Scientist: How does a nanobody grip a surface that mixes exposed backbone and small nonpolar patches with charges of both signs? That is the problem posed by this DUF2171 domain-containing protein from Sphingomonadaceae.

The target sequence is: MSDDGQTSWPTESGFVRKGMTVIDAEGAVLGVVDRVDGQEVLLAEAGHPFITVSEIDGIDGERILLAPRGDATFGLGAEP

The starting nanobody is: QVQLQESGGGLVQAGGSLRLSCAVSGSIFSIVITDWYRQAPGKQRELVASLNSFGYTNYADSVKGRFTITRDNAKNTVYLQMNSLKPEDTAVYYCHADIGLLSNPGRVSQYWGQGTQVTVSS

Folding the sequences together gives this model.
Amino acid sequence: MSDDGQTSWPTESGFVRKGMTVIDAEGAVLGVVDRVDGQEVLLAEAGHPFITVSEIDGIDGERILLAPRGDATFGLGAEP
Amino acid sequence: QVQLQESGGGLVQAGGSLRLSCAVSGSIFSIVITDWYRQAPGKQRELVASLNSFGYTNYADSVKGRFTITRDNAKNTVYLQMNSLKPEDTAVYYCHADIGLLSNPGRVSQYWGQGTQVTVSS
Repeated sequence: MSDDGQTSWPTESGFVRKGMTVIDAEGAVLGVVDRVDGQEVLLAEAGHPFITVSEIDGIDGERILLAPRGDATFGLGAEP
Repeated sequence: QVQLQESGGGLVQAGGSLRLSCAVSGSIFSIVITDWYRQAPGKQRELVASLNSFGYTNYADSVKGRFTITRDNAKNTVYLQMNSLKPEDTAVYYCHADIGLLSNPGRVSQYWGQGTQVTVSS
């Protein structure tokens, strides 16, 4: 698998750079960016995990902050 | 409780150098990301430099080649070496970090220092 040498990628959420730390909404460190492929931000961890660009809440310094997962339909009509 | 304390600011002539220090104290498990921000009077706070635990760095374009962020893990201290200083670098410099506490390893919270003044005279 070849590496094209790109280390920075424009996205609708901002520039994503190789090496940025990805942190979820609960403060868990998920890994560091290896590269961006389309809408997937690939992490440099075993198993090749990724996040999607749409999950990004913000980019600040060397960190990518993910949005909280929501369930907008969760509370519909199921309560006693 | 976690405290970030900046030091090393002061008055320096243009072309000179300063080294800022940010000492991190408290019951910490890890320092994951460290940053320096600055805020000049009447301006918004801006990122100057960032460093993560994997050694990746990012610098504002206005400081690239002049400023270097480093850390000393044994001392829990982050440094900003500032060379070839310009009057435009005059600002309050703030240390910022994502730190995991011993009570909750694997998760980080963000912390700010109180700031240190850097004044570059022409």

Colleague: Every structure and outcome here is computed, with changes in binding judged by a predicted interface score rather than by experiment. Numbering runs sequentially along each chain, without an antibody scheme.

Scientist: Substitutions are all in the binder, and each variant is built on and compared with the incumbent, the best design so far. Take p.Asn58Tyr in CDR2. Asn58 lies against target Arg17 and Glu62, hydrogen-bonding to Arg17 and, through its backbone, to Glu62.

Colleague: The variant is superior by the score and becomes the incumbent. Tyr58 keeps both neighbours but neither hydrogen bond. A broad ring probably covers those long side chains better than a small amide does.

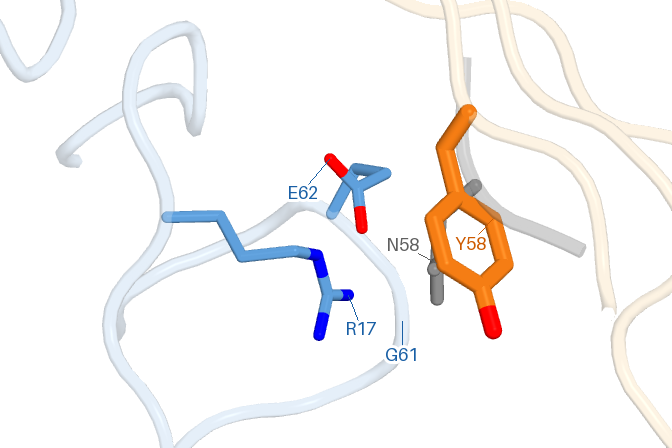
The p.Asn58Tyr site with target Arg17, Gly61 and Glu62; close-ups show old side chains gray, new ones orange and target residues blue. Each close-up shows one of several predicted models, with close polar atoms joined by dashes; the text goes by what most predictions agree on, which may be fewer bonds.

Scientist: What about p.Asp98Thr in CDR3? Asp98 rests against target Arg63 and forms a salt bridge with it.

Colleague: That is inferior, so Asp98 stays. Threonine only grazes target Ile23 and Arg63. The likely cost is losing a polar contact with the arginine and getting little in return.

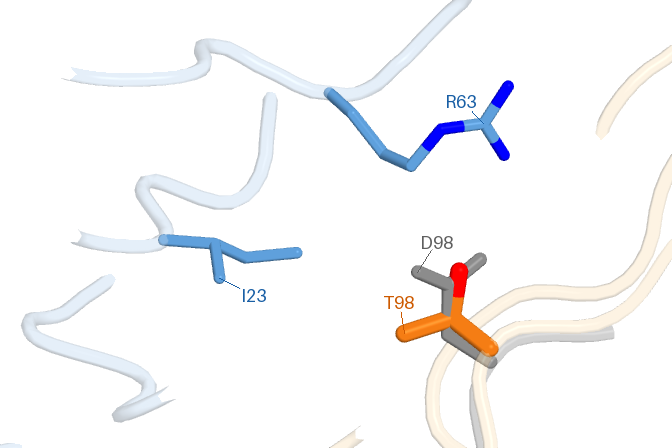
Close-up of p.Asp98Thr with target Ile23 and Arg63.

Scientist: Consider p.Ser30Arg + p.Phe54Trp. Ser30 in CDR1 has no steady target contact, while Phe54 in CDR2 touches target Val32.

Colleague: The score rates the pair superior, and both are carried forward. Arg30 merely brushes target Val29. Trp54 spreads over target Thr21, Val29, Gly31 and Val32 and hydrogen-bonds to Glu45. Its larger ring and NH donor plausibly suit a nonpolar patch with an acidic edge, though neither substitution is tested alone.

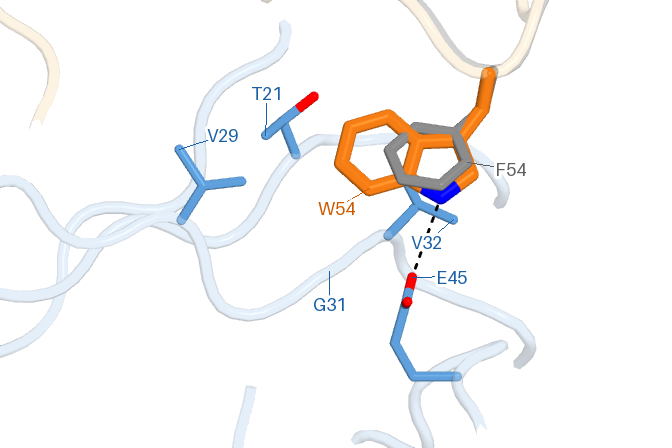
Close-up of p.Phe54Trp with target Thr21, Val29, Gly31, Val32 and Glu45.

Scientist: And p.Ser109His, at a CDR3 position with no lasting hold on the target?

Colleague: It comes out about level, and the incumbent stands. His109 finds no partner either. Binder Arg107 loses its salt bridge to target Glu26, apparently at little cost.

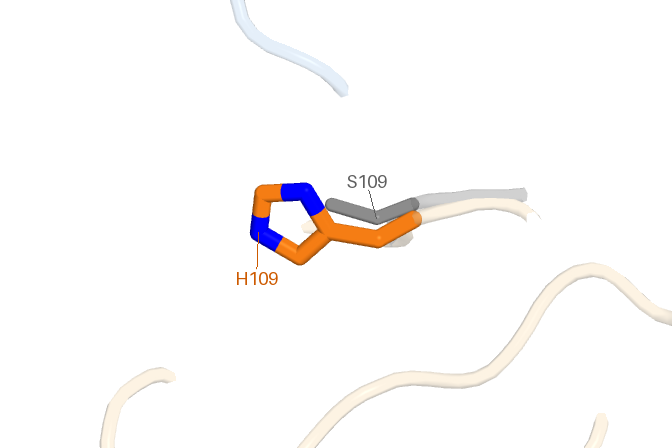
Close-up of p.Ser109His, with no target residue near enough to draw.

Scientist: How does p.Ile33Leu + p.Asp98Leu fare? Ile33 in CDR1 sits against target Thr21 and Arg63, and Asp98 pairs with that arginine.

Colleague: It is far inferior. Leu33 scarcely reaches target Thr21 and Glu62, and Leu98 touches Arg63 without balancing its charge. Binder Asp35 also loses its salt bridge to Arg63. New contacts from binder Gln110 to Arg63 and Arg107 to target Ala28 do not compensate. Leaving Arg63 without acidic partners may be the trouble, but the two leucines cannot be judged separately.

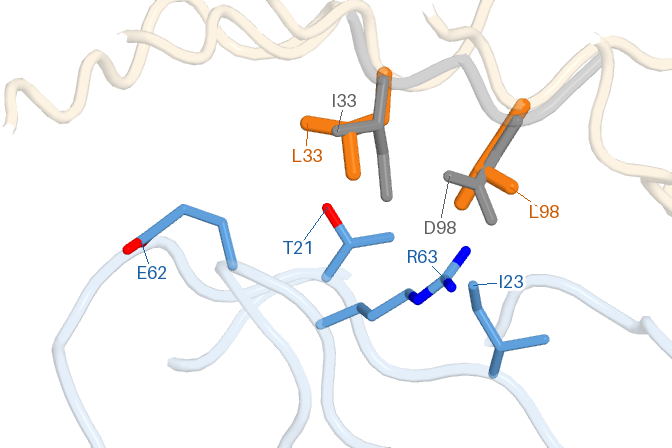
Close-up of p.Ile33Leu + p.Asp98Leu with target Thr21, Ile23, Glu62 and Arg63.

Scientist: In CDR2, Asn52 hydrogen-bonds to target Thr21 and the backbone of Gly19. What happens with p.Asn52Lys?

Colleague: The score puts it far below the incumbent, and no reliable binding arrangement emerges. A short amide can both donate and accept hydrogen bonds close to the target's strand. Lysine is longer, charged and only a donor, so it probably cannot reproduce that fit.

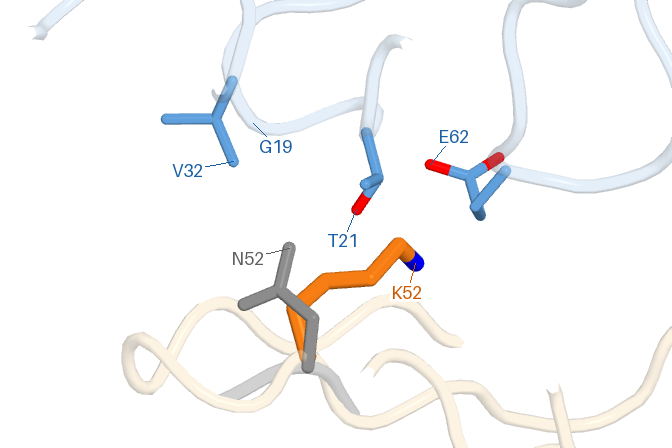
The p.Asn52Lys variant laid onto the earlier design's pose, with target Gly19, Thr21, Val32 and Glu62.

Scientist: Take p.Tyr58Asp + p.Arg107His. Tyr58 covers target Arg17 and Glu62. Arg107 in CDR3 touches target Glu26 and Gly27, with a salt bridge to Glu26 and a hydrogen bond to its backbone.

Colleague: This variant is inferior. Asp58 gains a salt bridge to Arg17, contact with target Gly61 and a backbone hydrogen bond to Glu62, but puts its negative charge near Glu62's. His107 lies against target Gly27 and Ala28, giving up Glu26, and other contacts shift too. Either charge repulsion or the lost hold on Glu26 could be responsible.

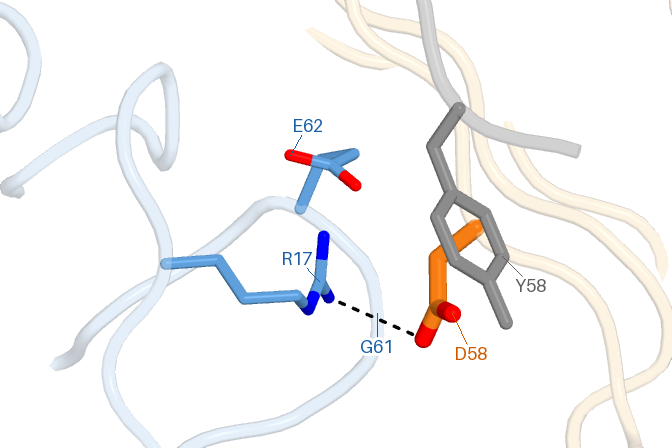
Close-up of p.Tyr58Asp with target Arg17, Gly61 and Glu62.

Scientist: What of p.Val32Leu + p.Arg107Asn? The binder's Val32, in CDR1, meets target Val29, and Arg107 holds target Glu26 and Gly27.

Colleague: Far inferior by the score, with the binder's placement uncertain. Leucine may crowd the valine contact, or asparagine may fall short of Glu26, but there are no dependable contacts to settle it.

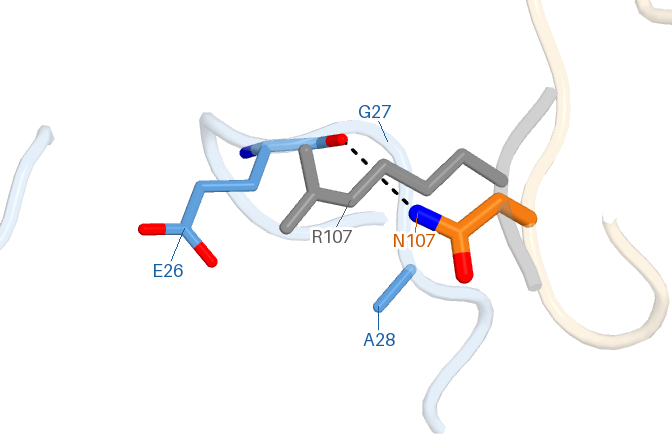
Close-up of p.Arg107Asn with target Glu26, Gly27 and Ala28.

Scientist: Then p.Arg30His + p.Tyr56Arg? Arg30 just skims target Val29, and Tyr56 in CDR2 lies over target Lys18 and Gly19.

Colleague: Together they are markedly inferior. His30 has no steady contact, and Arg56 retains only Gly19. Binder Asn52 loses its hydrogen bond to target Thr21, and Trp54 leaves Gly31. That suggests a disturbed CDR2, though this pair cannot show which substitution causes it.

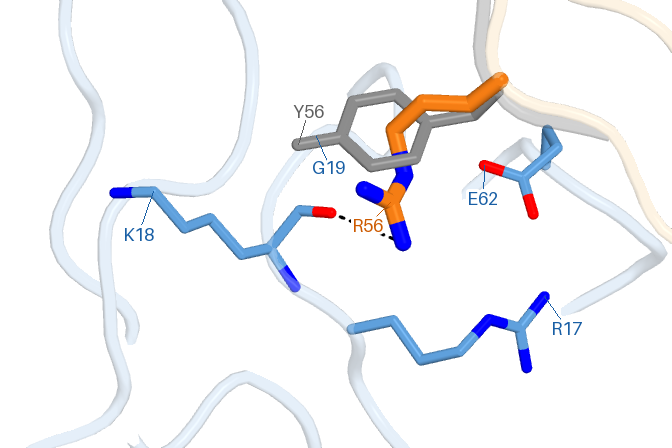
The p.Tyr56Arg site, with the old binder laid onto the new pose and target Arg17, Lys18, Gly19 and Glu62 drawn.

Scientist: And p.Tyr56Arg alone, replacing the same ring over Lys18 and Gly19?

Colleague: It too is far inferior, so this substitution suffices for a large drop. Here Arg56 touches both residues, hydrogen-bonds to the Lys18 backbone and forms a salt bridge with target Glu62, but sits near positive Arg17. Asn52 and Trp54 suffer the same losses as before. I infer that the neutral ring suits this basic edge and helps seat its neighbours, which extra polar bonds cannot make up for.

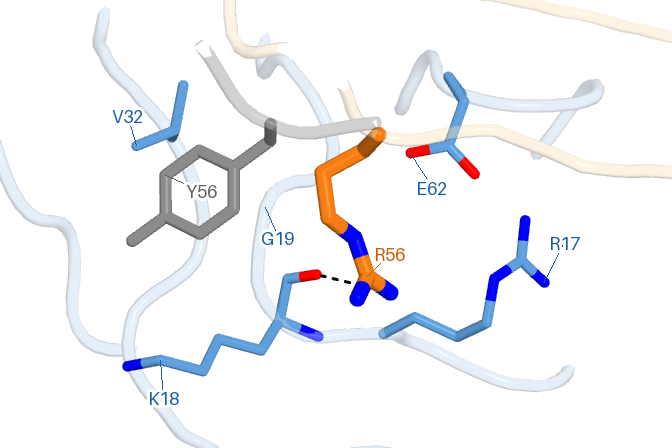
Close-up of p.Tyr56Arg with target Arg17, Lys18, Gly19, Val32 and Glu62.

Scientist: What does p.Asp98Ser do, given Asp98's salt bridge to target Arg63?

Colleague: The score is essentially unchanged, and the incumbent keeps Asp98. Ser98 hydrogen-bonds to Arg63, as does binder Gln110, while Ile33 trades target Thr21 for Glu62. So this salt bridge seems replaceable if a polar contact remains. Threonine, in an earlier background, makes no such bond, perhaps because its extra methyl restricts the hydroxyl's orientation.

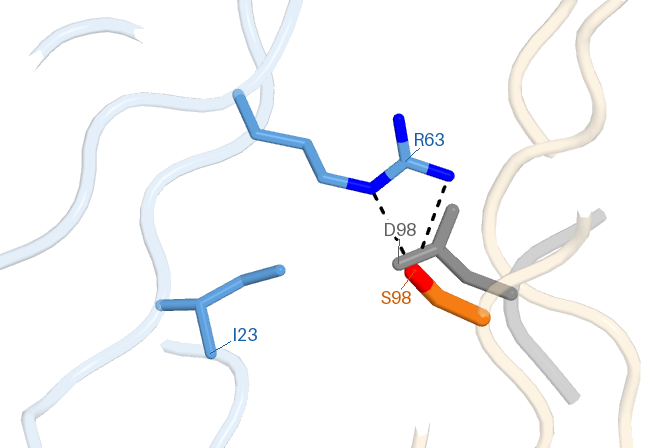
Close-up of p.Asp98Ser with target Ile23 and Arg63.

Scientist: Consider p.Gly100Leu + p.Leu102Arg. Neither of these CDR3 residues is in steady contact with the target.

Colleague: The pair proves superior and becomes the incumbent. Neither new side chain makes steady contact either. Binder Ile33 swaps target Thr21 for Glu62, Val108 swaps target Val29 for closer contact with Gly27, and Arg107 leaves Gly27. These shifts do not explain the gain. An altered loop shape is possible, but that is a guess.

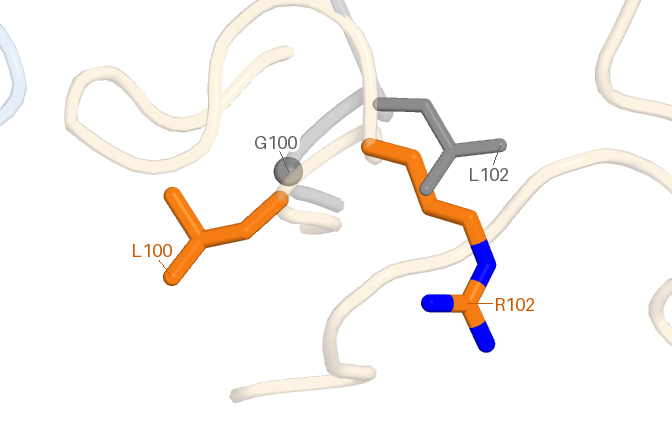
Close-up of p.Gly100Leu + p.Leu102Arg, with no target residue near enough to draw.

Scientist: How about p.Asn52Asp + p.Tyr58Phe? Asn52 bonds to target Gly19 and Thr21, and Tyr58 rests on Arg17 and Glu62.

Colleague: It ranks as far inferior, without a trustworthy pose. Aspartate removes the amide's donor and adds a charge, while phenylalanine removes a hydroxyl. The lysine result makes me suspect position 52, but this variant does not isolate it.

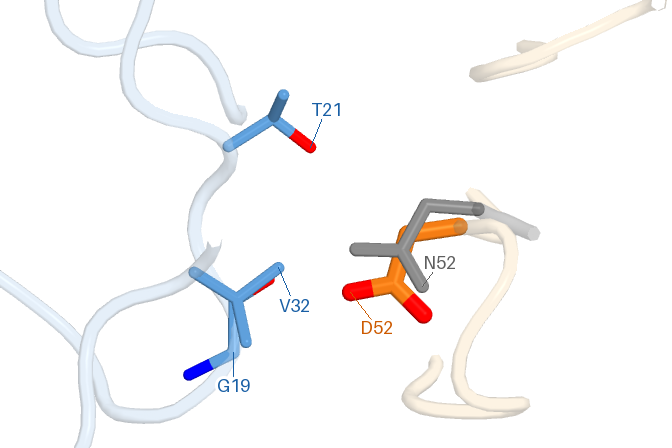
The p.Asn52Asp site, with the variant laid onto the earlier design's pose and target Gly19, Thr21 and Val32 drawn.

Scientist: And p.Tyr58Met + p.Asp98Leu, replacing the ring against target Arg17 and Glu62 and the acid paired with Arg63?

Colleague: By the score it is greatly inferior, and the complex is not confidently modelled. Methionine lacks a flat aromatic face, and leucine offers Arg63 nothing polar. Both variants containing Leu98 fall sharply, although each carries another substitution.

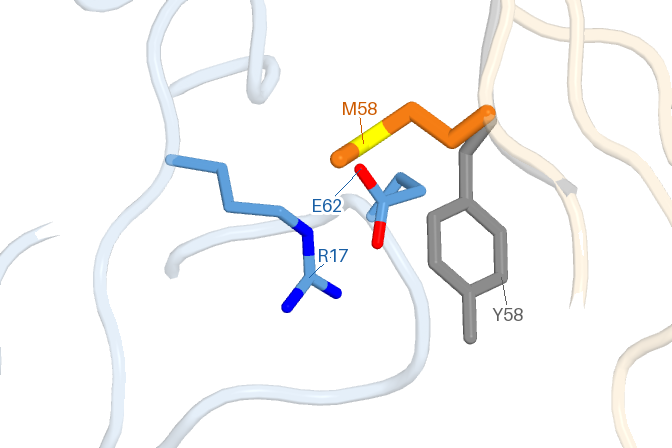
The p.Tyr58Met site, with the variant laid onto the earlier design's pose and target Arg17 and Glu62 drawn.

Scientist: Take p.Ile33Gln + p.Asp98Glu. Ile33 now lies against target Glu62 and Arg63, and Asp98 still pairs with Arg63.

Colleague: That combination is far inferior, with no dependable docking. Glutamate preserves the charge but lengthens the reach, and glutamine replaces a compact nonpolar group with a flexible polar one. Either might upset the fit around Arg63.

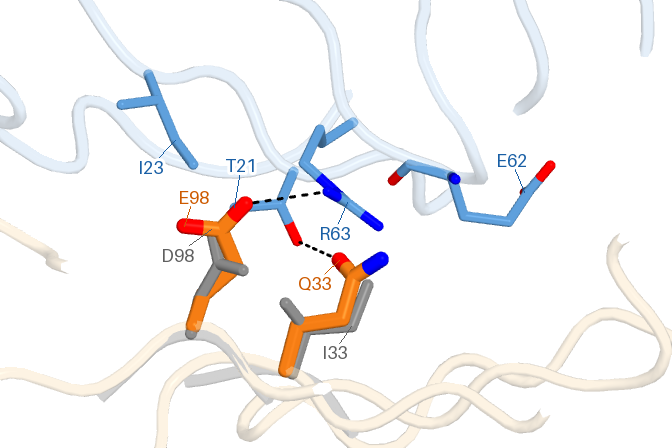
Close-up of p.Ile33Gln + p.Asp98Glu with target Thr21, Ile23, Glu62 and Arg63.

Scientist: What about p.Ile33Arg + p.Tyr56Thr? Ile33 touches target Glu62 and Arg63, while Tyr56 covers target Lys18, Gly19 and Val32.

Colleague: The score finds it far inferior, and its pose is unresolved. Arg33 would bring positive charge near Arg63, and threonine would cover much less than the ring. Either could contribute.

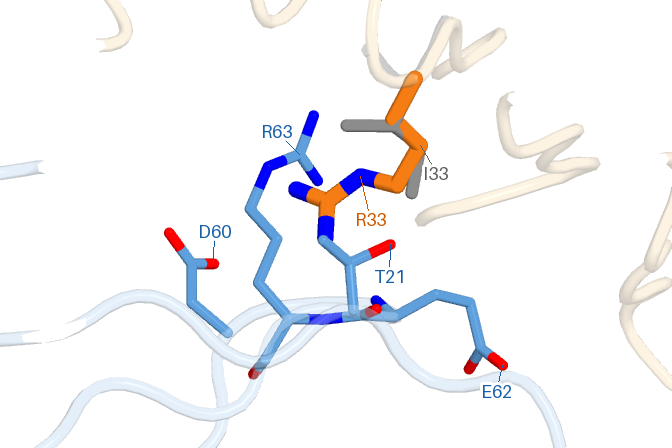
The p.Ile33Arg site, with the variant laid onto the earlier design's pose and target Thr21, Asp60, Glu62 and Arg63 drawn.

Scientist: Which design comes out best overall?

Colleague: The one carrying p.Ser30Arg + p.Phe54Trp + p.Asn58Tyr + p.Gly100Leu + p.Leu102Arg. It is far superior to the start by the score, and its interface is predicted with confidence.

Its sequence is: QVQLQESGGGLVQAGGSLRLSCAVSGSIFRIVITDWYRQAPGKQRELVASLNSWGYTYYADSVKGRFTITRDNAKNTVYLQMNSLKPEDTAVYYCHADILLRSNPGRVSQYWGQGTQVTVSS

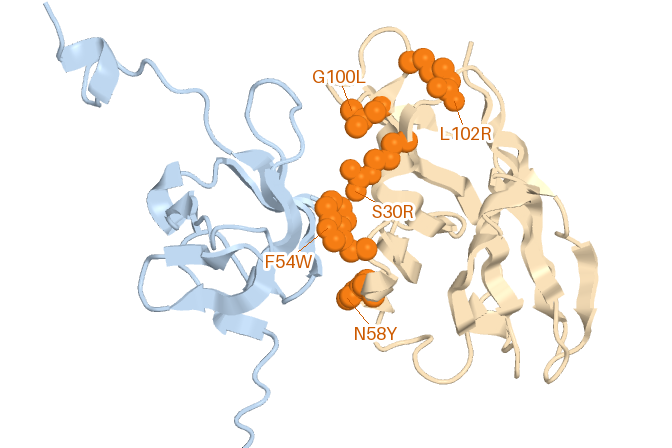
The whole final complex, with the target pale blue, the binder pale orange and side chains that differ from the start as orange spheres.

Scientist: So what does this target want from a binder?

Colleague: The predictions favor an aromatic CDR2: Trp54 over the target's Val29 to Val32 patch, Tyr56 over Lys18 and Gly19, and Tyr58 against Arg17 and Glu62. Alongside them, Asn52 supplies a short neutral amide for Gly19 and Thr21.

Target Arg63 is best met by polar partners, here binder Asp35, His96 and Asp98, with Ile33 alongside; serine is tolerated at 98. Binder Arg107 holds target Glu26, and Val108 touches Ile23 and bonds backbone to backbone with Gly27. Binder Val32 and framework Leu47 add nonpolar contacts with target Val29 and Gly61.

The clearest things to avoid are lysine at binder position 52, arginine at 56 and, less severely, threonine at 98. Replacing Ile33, Val32 or Arg107, or putting leucine at 98, also looks unfavorable, though only paired substitutions support that. On this mixed-charge surface, the predictions favor well-placed rings and preserved hydrogen bonds to Gly19 and Thr21 over simply adding salt bridges.